# Mutating an antibody Fv against a fungal DRBM domain

The surface covered by the binder is formed mainly by two helices of a DRBM domain-containing protein from Agaricomycetes, one near each end of the sequence. It mixes hydrophobic side chains with charged ones. All structures and effects on binding described here come from computation, not measurement.

Target: MANEGTVLLNNWLQARNRVTSLSWEESTTGPRHSPQWTSVCKIDGQDYGRGTGAQKHLARDIAAKAALERLIQESE

Starting Fv: VH: QVQLQQSGAELVKPGASVKLSCKASGYTLRNYFMNWVRQRPEQGLEWIGWINPLFSMIQYNEKFKGKATLTTDTSSSTAYMQLSRLTSEDSAVYFCARSTVFLGLAYWGQGTLVTVSA VL: DIVMTQSPATLSVTPGDRVSLSCRASQSIDTDLHWYQQKSHESPRLLIKYASTLQSGIPSRFSGSGSGSDFTLSINSVEPEDVGVYYCQNNSMSGSTFGAGTKLELK

Computed backbone of the complex, before any changes:
């Protein structure tokens, strides 16, 4: 259930021998006791998806879902 | 333009089965999640299940396991839902609807009315 | 299973009113929450995806907010064509659930 987007993205990339194209940029904002994470999913160095959340893995999951949607649309 | 064209209305007897179709155009059917949603008279939306050939994934609402069977035929760009052992409780409008990965259902068919009458 | 609870069941409004519709999930769903409008005799229409992202073509008077388990759909100035039933939905790999809906009607 958690990390559903990152699991599907990895599967999609592995099937195409593109796992090494994946990289991440993360940052935080807001108070230290309640930070807001931002994760950017990059494919071959390009921004493919962005997510935010109270925890890094949640932000990554949202970013991965967005990136996967774009990769699927581009492969059509 | 993405379009989902559903098959026509069905009038069937209790105990029968029916196979509803949803023909997709304007996109590659196998790449996306096709959802099925039931709406009984004067009631809300009930999710039945989805199917995605790209990931070899099918998921059903537990309530509809054994009742609904989802399939696709990618060569004809058509998704199917078979409903078995019909009862009057199955009388409803059935929608197909497409999502990408986990995003909302942006594209809907027009619905198919199924009437189960003795 | 995730239960989506919508309130109120019916909301009677006058054009120009600002309204808020509530959706509550039985467990945290982060922002995996989508809003739909269904007008009489029509298919549902996606309004908001991921709790707060306005779907293309939807008027800007609609907005969504919330995360975790409490979500709100807002209409900042209701128009007569907004009459219909509004549904929230959680959608994930494990399945999907709709709320029971909120009927928006004119006084």
């Amino acid at each position: 259930m958690a990390n559903e987007g990152t699991v599907l993205l990895n599967n999609w990339l592995q099937a195409r021998n593109r796992v090494t194209s994946l990289s991440w940029e993360e940052s935080t904002t807001g108070p230290r006791h309640s930070p807001q994470w931002t994760s950017v999913c990059k494919i071959d160095g390009q921004d493919y998806g962005r997510g935010t959340g109270a925890q890094k893995h949640l932000a990554r999951d949202i970013a991965a879902k967005a990136a996967l949607e774009r990769l699927i649309q581009e492969s059509e | 333009q993405v379009q989902l064209q559903q098959s026509g209305a069905e009038l069937v007897k209790p105990g029968a089965s029916v196979k509803l179709s949803c023909k997709a155009s304007g996109y590659t059917l196998r790449n996306y999640f096709m959802n099925w949603v039931r709406q009984r008279p004067e009631q809300g939306l009930e999710w039945i299940g989805w199917i995605n050939p790209l990931f070899s994934m099918i998921q059903y609402n537990e309530k509809f396991k054994g009742k609904a069977t989802l399939t696709t035929d990618t060569s004809s760009s058509t998704a199917y839902m078979q409903l078995s052992r019909l009862t009057s409780e199955d009388s409803a409008v059935y929608f197909c609807a497409r999502s990408t990965v986990f995003l909302g259902l942006a594209y809907w068919g027009q619905g198919t009315l199924v009437t189960v009458s003795a | 299973d995730i239960v989506m609870t919508q309130s109120p069941a019916t909301l009677s409004v006058t054009p120009g009113d600002r309204v808020s519709l509530s959706c509550r999930a039985s467990q945290s769903i982060d922002t995996d929450l989508h809003w739909y409008q269904q007008k009489s005799h029509e298919s549902p229409r996606l309004l908001i995806k991921y709790a707060s992202t306005l779907q293309s073509g939807i008027p800007s008077r609609f907005s969504g907010s919330g995360s975790g388990s409490d979500f709100t759909l807002s209409i900042n100035s209701v128009e007569p064509e907004d009459v219909g039933v509004y549904y929230c939905q959680n959608n994930s790999m494990s399945g999907s659930t709709f709320g029971a809906g909120t009927k928006l009607e004119l006084k």

Residues are numbered sequentially along each chain, without an antibody numbering scheme, and the binder's are marked heavy or light. At the start, the heavy-chain loops lie across target L8, W12, L68 and I72, while light D32 forms a salt bridge with target K65. Each step mutates the incumbent, the best design so far, and is judged against it.

## Heavy T28I, M57L and F102L

Heavy T28 grazes target E76, heavy M57 grazes target L8, and heavy F102 in CDR-H3 lies against target E4, G5, L8 and K65. Predicted binding improves with T28I, M57L and F102L together, and all three are carried forward.

Heavy I28 now rests on E76, L57 remains marginal, and L102 only brushes E4. Heavy V101 gains contact with target K65, while heavy L54 loses target I72. A smaller residue at 102 may let its loop settle differently, but no single mutation can be credited.

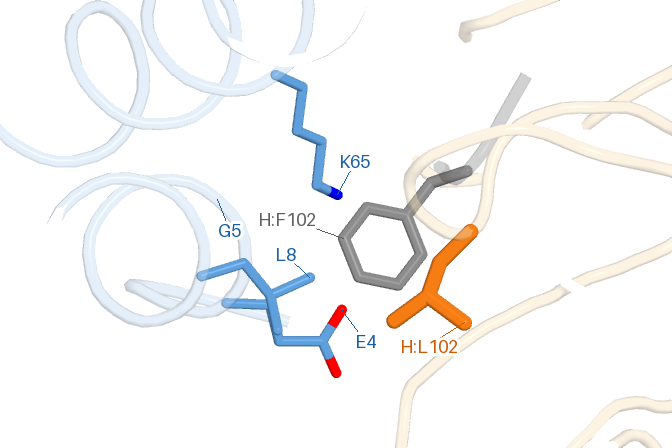
Heavy F102L beside target E4, G5, L8 and K65, with the old side chain in gray, the new one in orange and the target's residues in blue. Here and below, any dashes link polar atoms that lie close in one sampled model; the description keeps to bonds found in a majority of the models.

## Light M93L

Light M93 in CDR-L3 packs against target E4 and hydrogen-bonds to it through the backbone. The computed effect of M93L on binding is an improvement, and the variant becomes the incumbent.

Leucine keeps both interactions and touches target L8. Heavy L102 also closes onto E4, and heavy L54 regains target I72. The branched, less flexible side chain may help seat the neighbouring heavy-chain loop.

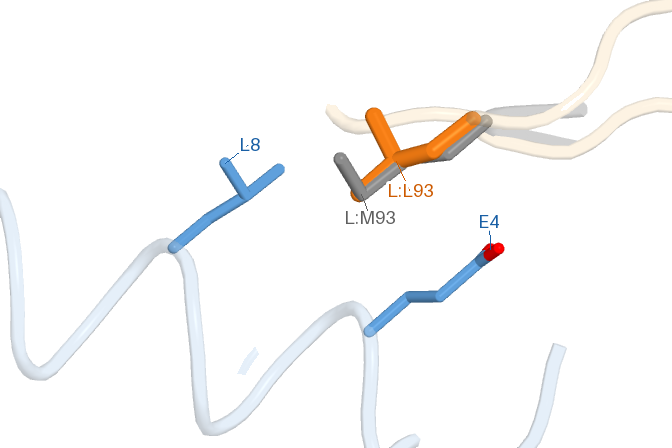
Light M93L with target E4 and L8.

## Heavy V101D

Heavy V101 in CDR-H3 sits on target K65 and L68. The model estimates that V101D greatly diminishes binding, so valine stays.

The variant cannot be placed on the target with confidence. Aspartate probably pays heavily for shedding water beside a leucine, and nearby target E69 may repel it despite the lysine's positive charge.

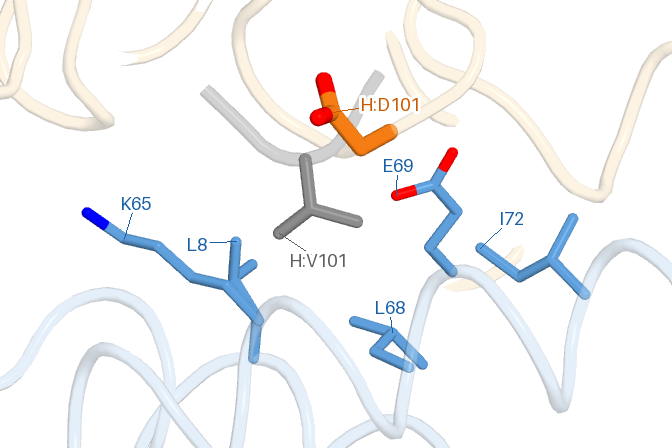
Heavy V101D with target L8, K65, L68, E69 and I72.

## Heavy T100S

Heavy T100, also in CDR-H3, leans on target E69. With T100S, binding is predicted to improve, and serine is adopted.

Heavy S100 hydrogen-bonds to E69, and heavy F55 picks up target N11. Removing threonine's methyl group plausibly gives a polar side chain more freedom to approach the carboxylate.

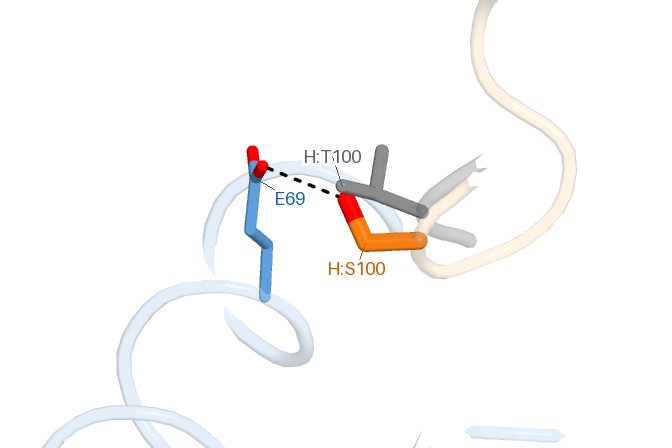
Heavy T100S with target E69.

## Heavy L54F and S100N

Heavy L54 in CDR-H2 contacts target I72, and heavy S100 holds its hydrogen bond to target E69. The modelled effect of L54F with S100N is a large reduction in binding, and neither is kept.

Heavy N100 still bonds to E69 and also packs against it, whereas heavy F54 leaves I72 for target W12 and R16. The ring may be too bulky for the leucine's place, although this step alone cannot separate the two mutations.

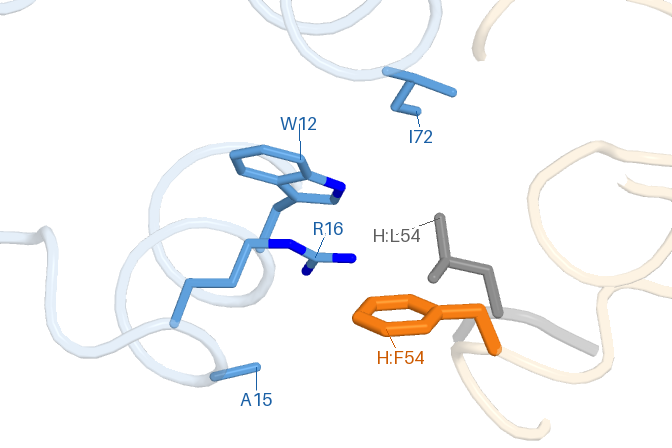
Heavy L54F with target W12, A15, R16 and I72.

## Heavy Y32K

Heavy Y32 in CDR-H1 lies against target I72 and E76 and hydrogen-bonds to the latter. The model estimates that Y32K sharply weakens binding, and the incumbent stands.

No reliable arrangement of the complex emerges. Lysine might seem suited to the glutamates here, but its flexible chain probably cannot replace a flat ring that presents a polar group in a fixed direction.

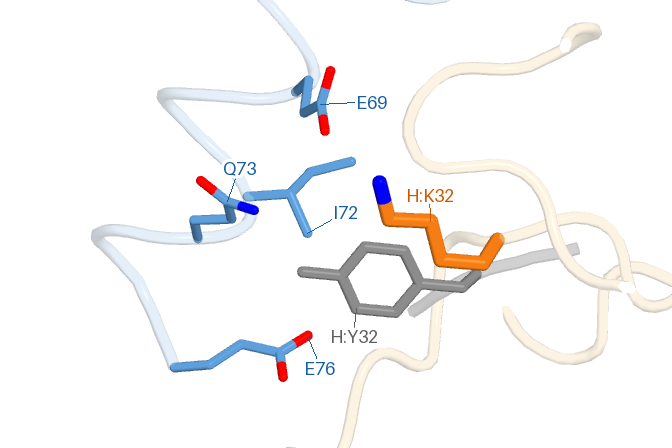
Heavy Y32K with target E69, I72, Q73 and E76.

## Light L93M

Light L93 touches target E4 and L8, with its backbone bonded to E4. Predicted binding worsens when L93M restores the original residue, so leucine remains.

Methionine makes the same contacts, which therefore do not explain the difference. Heavy L102, however, loses its packing against E4 and L8. This agrees with the earlier inference that leucine helps by supporting CDR-H3.

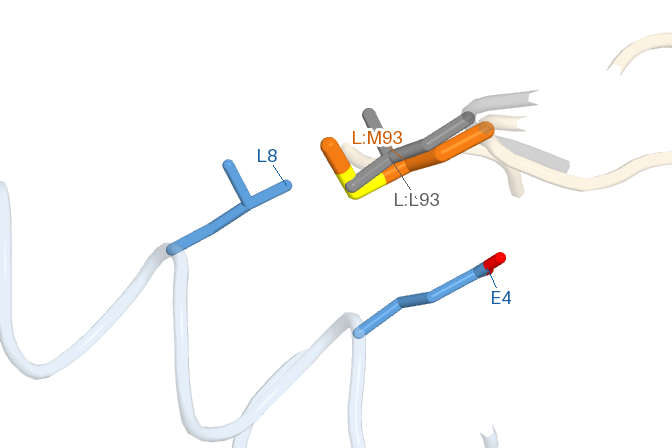
Light L93M with target E4 and L8.

## Heavy Y32H

Y32H replaces the heavy-chain tyrosine that covers target I72 and bonds to target E76. Its computed effect on binding is roughly neutral, and tyrosine is retained.

Heavy H32 preserves the hydrogen bond but not the packing, and heavy S100 loses its bond to target E69. Set beside the lysine result, this suggests that a ring able to donate a hydrogen bond to E76 is what the position needs.

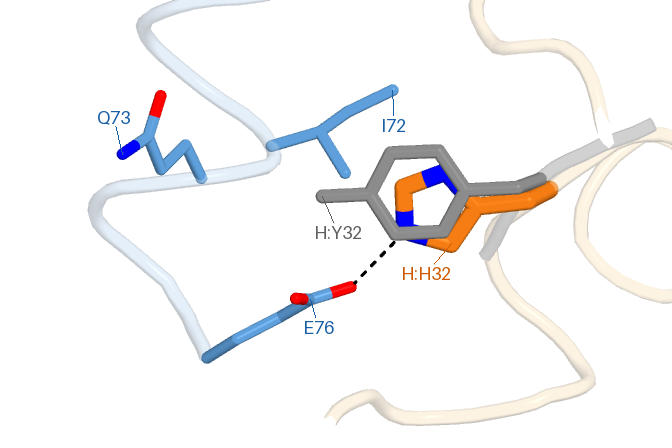
Heavy Y32H with target I72, Q73 and E76.

## Light D30F

Light D30 in CDR-L1 rests against target L58. The model estimates that D30F leaves binding about the same, and it is not carried forward.

Phenylalanine keeps L58 and adds target A2, while the bond between heavy S100 and target E69 again disappears. The two changes may offset each other, or extra hydrophobic contact at this edge may simply be worth little.

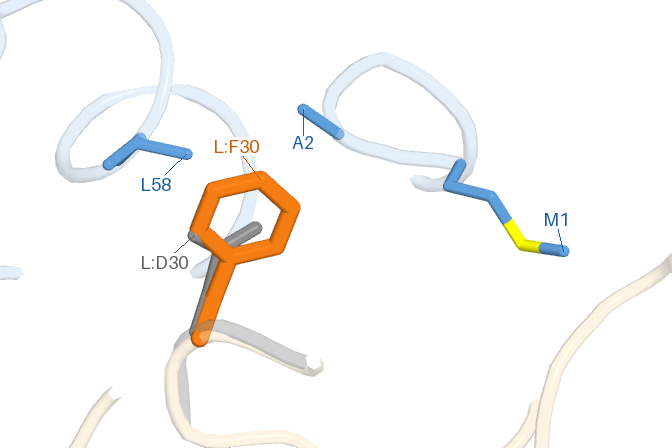
Light D30F with target M1, A2 and L58.

## Heavy N31Q

Heavy N31 in CDR-H1 touches target I72 and hydrogen-bonds to target E76. Binding is predicted to worsen greatly with N31Q, and asparagine stays.

Glutamine still meets I72 but no longer bonds to E76, and heavy L54 loses I72. One extra methylene probably carries the amide out of bonding position, so length appears to matter even when the chemistry is unchanged.

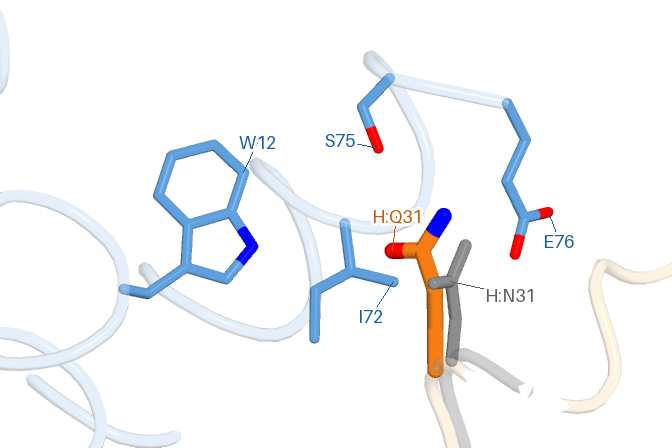
Heavy N31Q with target W12, I72, S75 and E76.

## Heavy Y32S and light I29T

Heavy Y32 engages target I72 and E76, whereas light I29 only skims target M1. The modelled effect of heavy Y32S with light I29T is a steep reduction in binding, and both are discarded.

Heavy S32 makes no lasting contact, light T29 still skims M1, and heavy L102 loses target E4. Serine is probably too short to bring its hydroxyl to E76. That fits the other variants at heavy 32, though a contribution from I29T cannot be excluded.

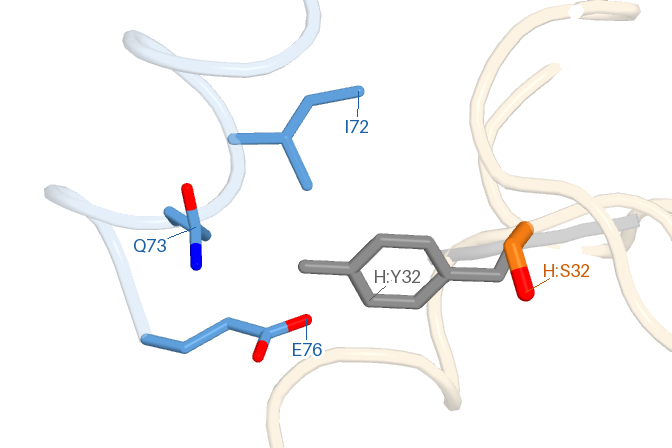
Heavy Y32S with target I72, Q73 and E76.

## Heavy P53Q and L103S

Heavy P53 in CDR-H2 has no stable contact with the target, and heavy L103 in CDR-H3 lies against target K65. The model estimates that P53Q and L103S together boost binding, and both enter the incumbent.

Neither new side chain touches the target consistently. Instead, heavy F55 trades target N11 for L68, and light I29 settles on target M1. The benefit may be indirect, through adjusted loop shapes, and cannot be assigned to either mutation.

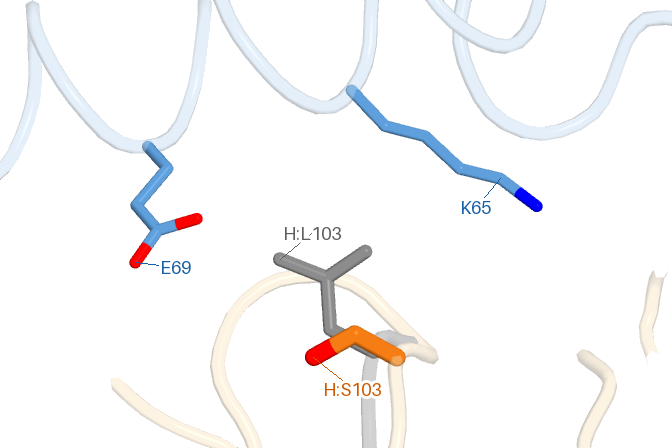
Heavy L103S with target K65 and E69.

## Heavy V101F

Heavy V101 now nestles among target K65, L68 and E69. Predicted binding falls a long way with V101F, so valine is kept.

Phenylalanine retains only L68. Since aspartate also fares badly here, the site seems to require both hydrophobicity and small size, and a ring probably crowds the loop away from the helix.

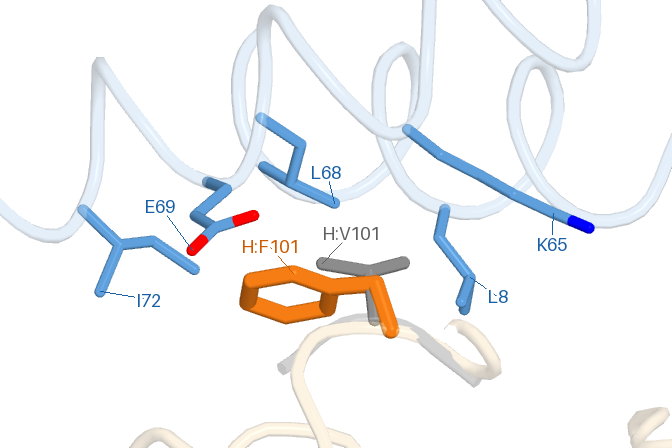
Heavy V101F with target L8, K65, L68, E69 and I72.

## Heavy S100N

Heavy S100 both packs against and hydrogen-bonds to target E69. The computed effect of S100N alone is about neutral, and serine remains.

Asparagine makes both interactions, its amide apparently standing in for the hydroxyl. This points to heavy L54F as the likely cause of the earlier paired loss, although the incumbent has changed since then.

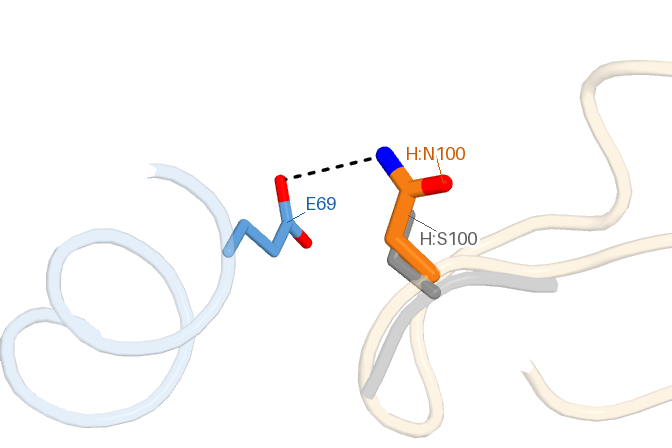
Heavy S100N with target E69.

## Heavy I58L

Heavy I58 in CDR-H2 makes no persistent contact with the target. The model estimates that I58L scarcely changes binding, and the incumbent is unchanged.

Leucine is equally uninvolved, as might be expected when one hydrophobic isomer replaces another away from the contact surface.

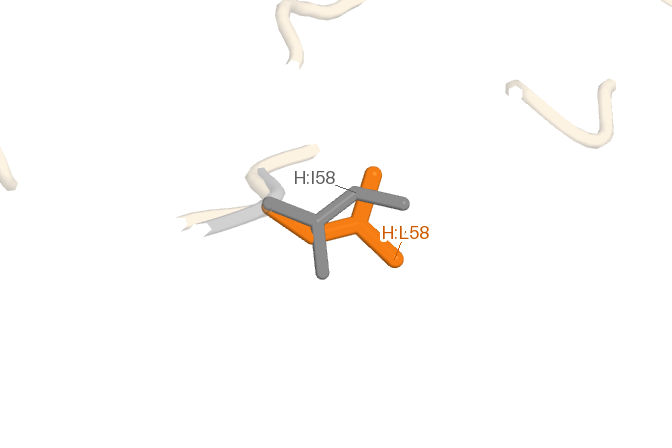
Heavy I58L, with no target residue near enough to be drawn.

## Heavy F55I, heavy V101E and light S28F

Heavy F55 spans target L8, W12 and L68, heavy V101 meets target K65, L68 and E69, and light S28 grazes target M1. Predicted binding worsens severely with F55I, V101E and S28F combined, and none is retained.

The model finds no convincing placement for the variant. V101E is a plausible cause, since it echoes the aspartate result, but losing the ring at heavy 55 or adding one at light 28 could also contribute.

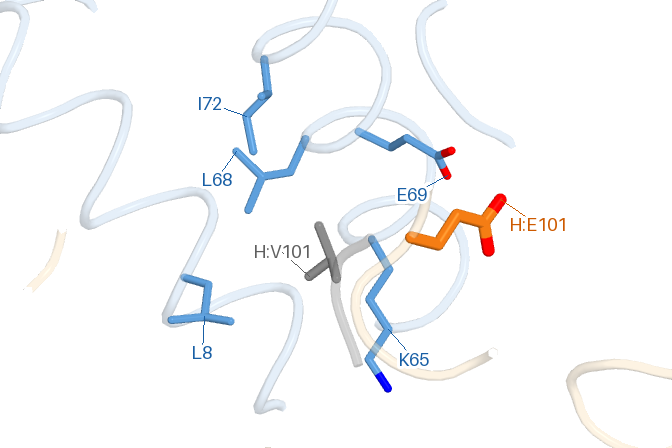
Heavy V101E with target L8, K65, L68, E69 and I72, the variant being laid onto the earlier design's pose.

## The resulting design and what the target favors

The best design carries heavy T28I, P53Q, M57L, T100S, F102L and L103S, together with light M93L. It is predicted to bind far better than the starting Fv, with moderate confidence in the modelled interface.

Final Fv: VH: QVQLQQSGAELVKPGASVKLSCKASGYILRNYFMNWVRQRPEQGLEWIGWINQLFSLIQYNEKFKGKATLTTDTSSSTAYMQLSRLTSEDSAVYFCARSSVLSGLAYWGQGTLVTVSA VL: DIVMTQSPATLSVTPGDRVSLSCRASQSIDTDLHWYQQKSHESPRLLIKYASTLQSGIPSRFSGSGSGSDFTLSINSVEPEDVGVYYCQNNSLSGSTFGAGTKLELK

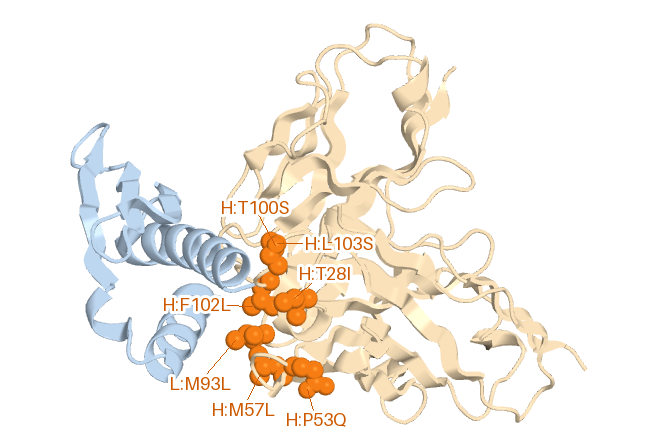
The whole final complex, with the target in pale blue, the binder in pale orange and the side chains that differ from the start as orange spheres.

The predictions favor closely sized side chains along the target's C-terminal helix. Target K65, L68 and E69 suit a small hydrophobic residue, valine, at heavy 101, with serine or asparagine at heavy 100 facing E69. Target I72 and E76 suit asparagine at heavy 31, a hydrogen-bonding ring such as tyrosine or histidine at heavy 32, and probably leucine at heavy 54.

Near the N-terminus, leucine is preferred to methionine at light 93, beside target E4. Heavy F55 on target L8, W12 and L68 and the salt bridge from light D32 to target K65 also belong to the modelled interface, though neither is tested alone. Light 30 and heavy 58 tolerate the mutations tried.

The predictions argue against an acidic or aromatic residue at heavy 101, a longer amide at heavy 31 and lysine at heavy 32. Less certainly, they also disfavor serine at heavy 32 and phenylalanine at heavy 54.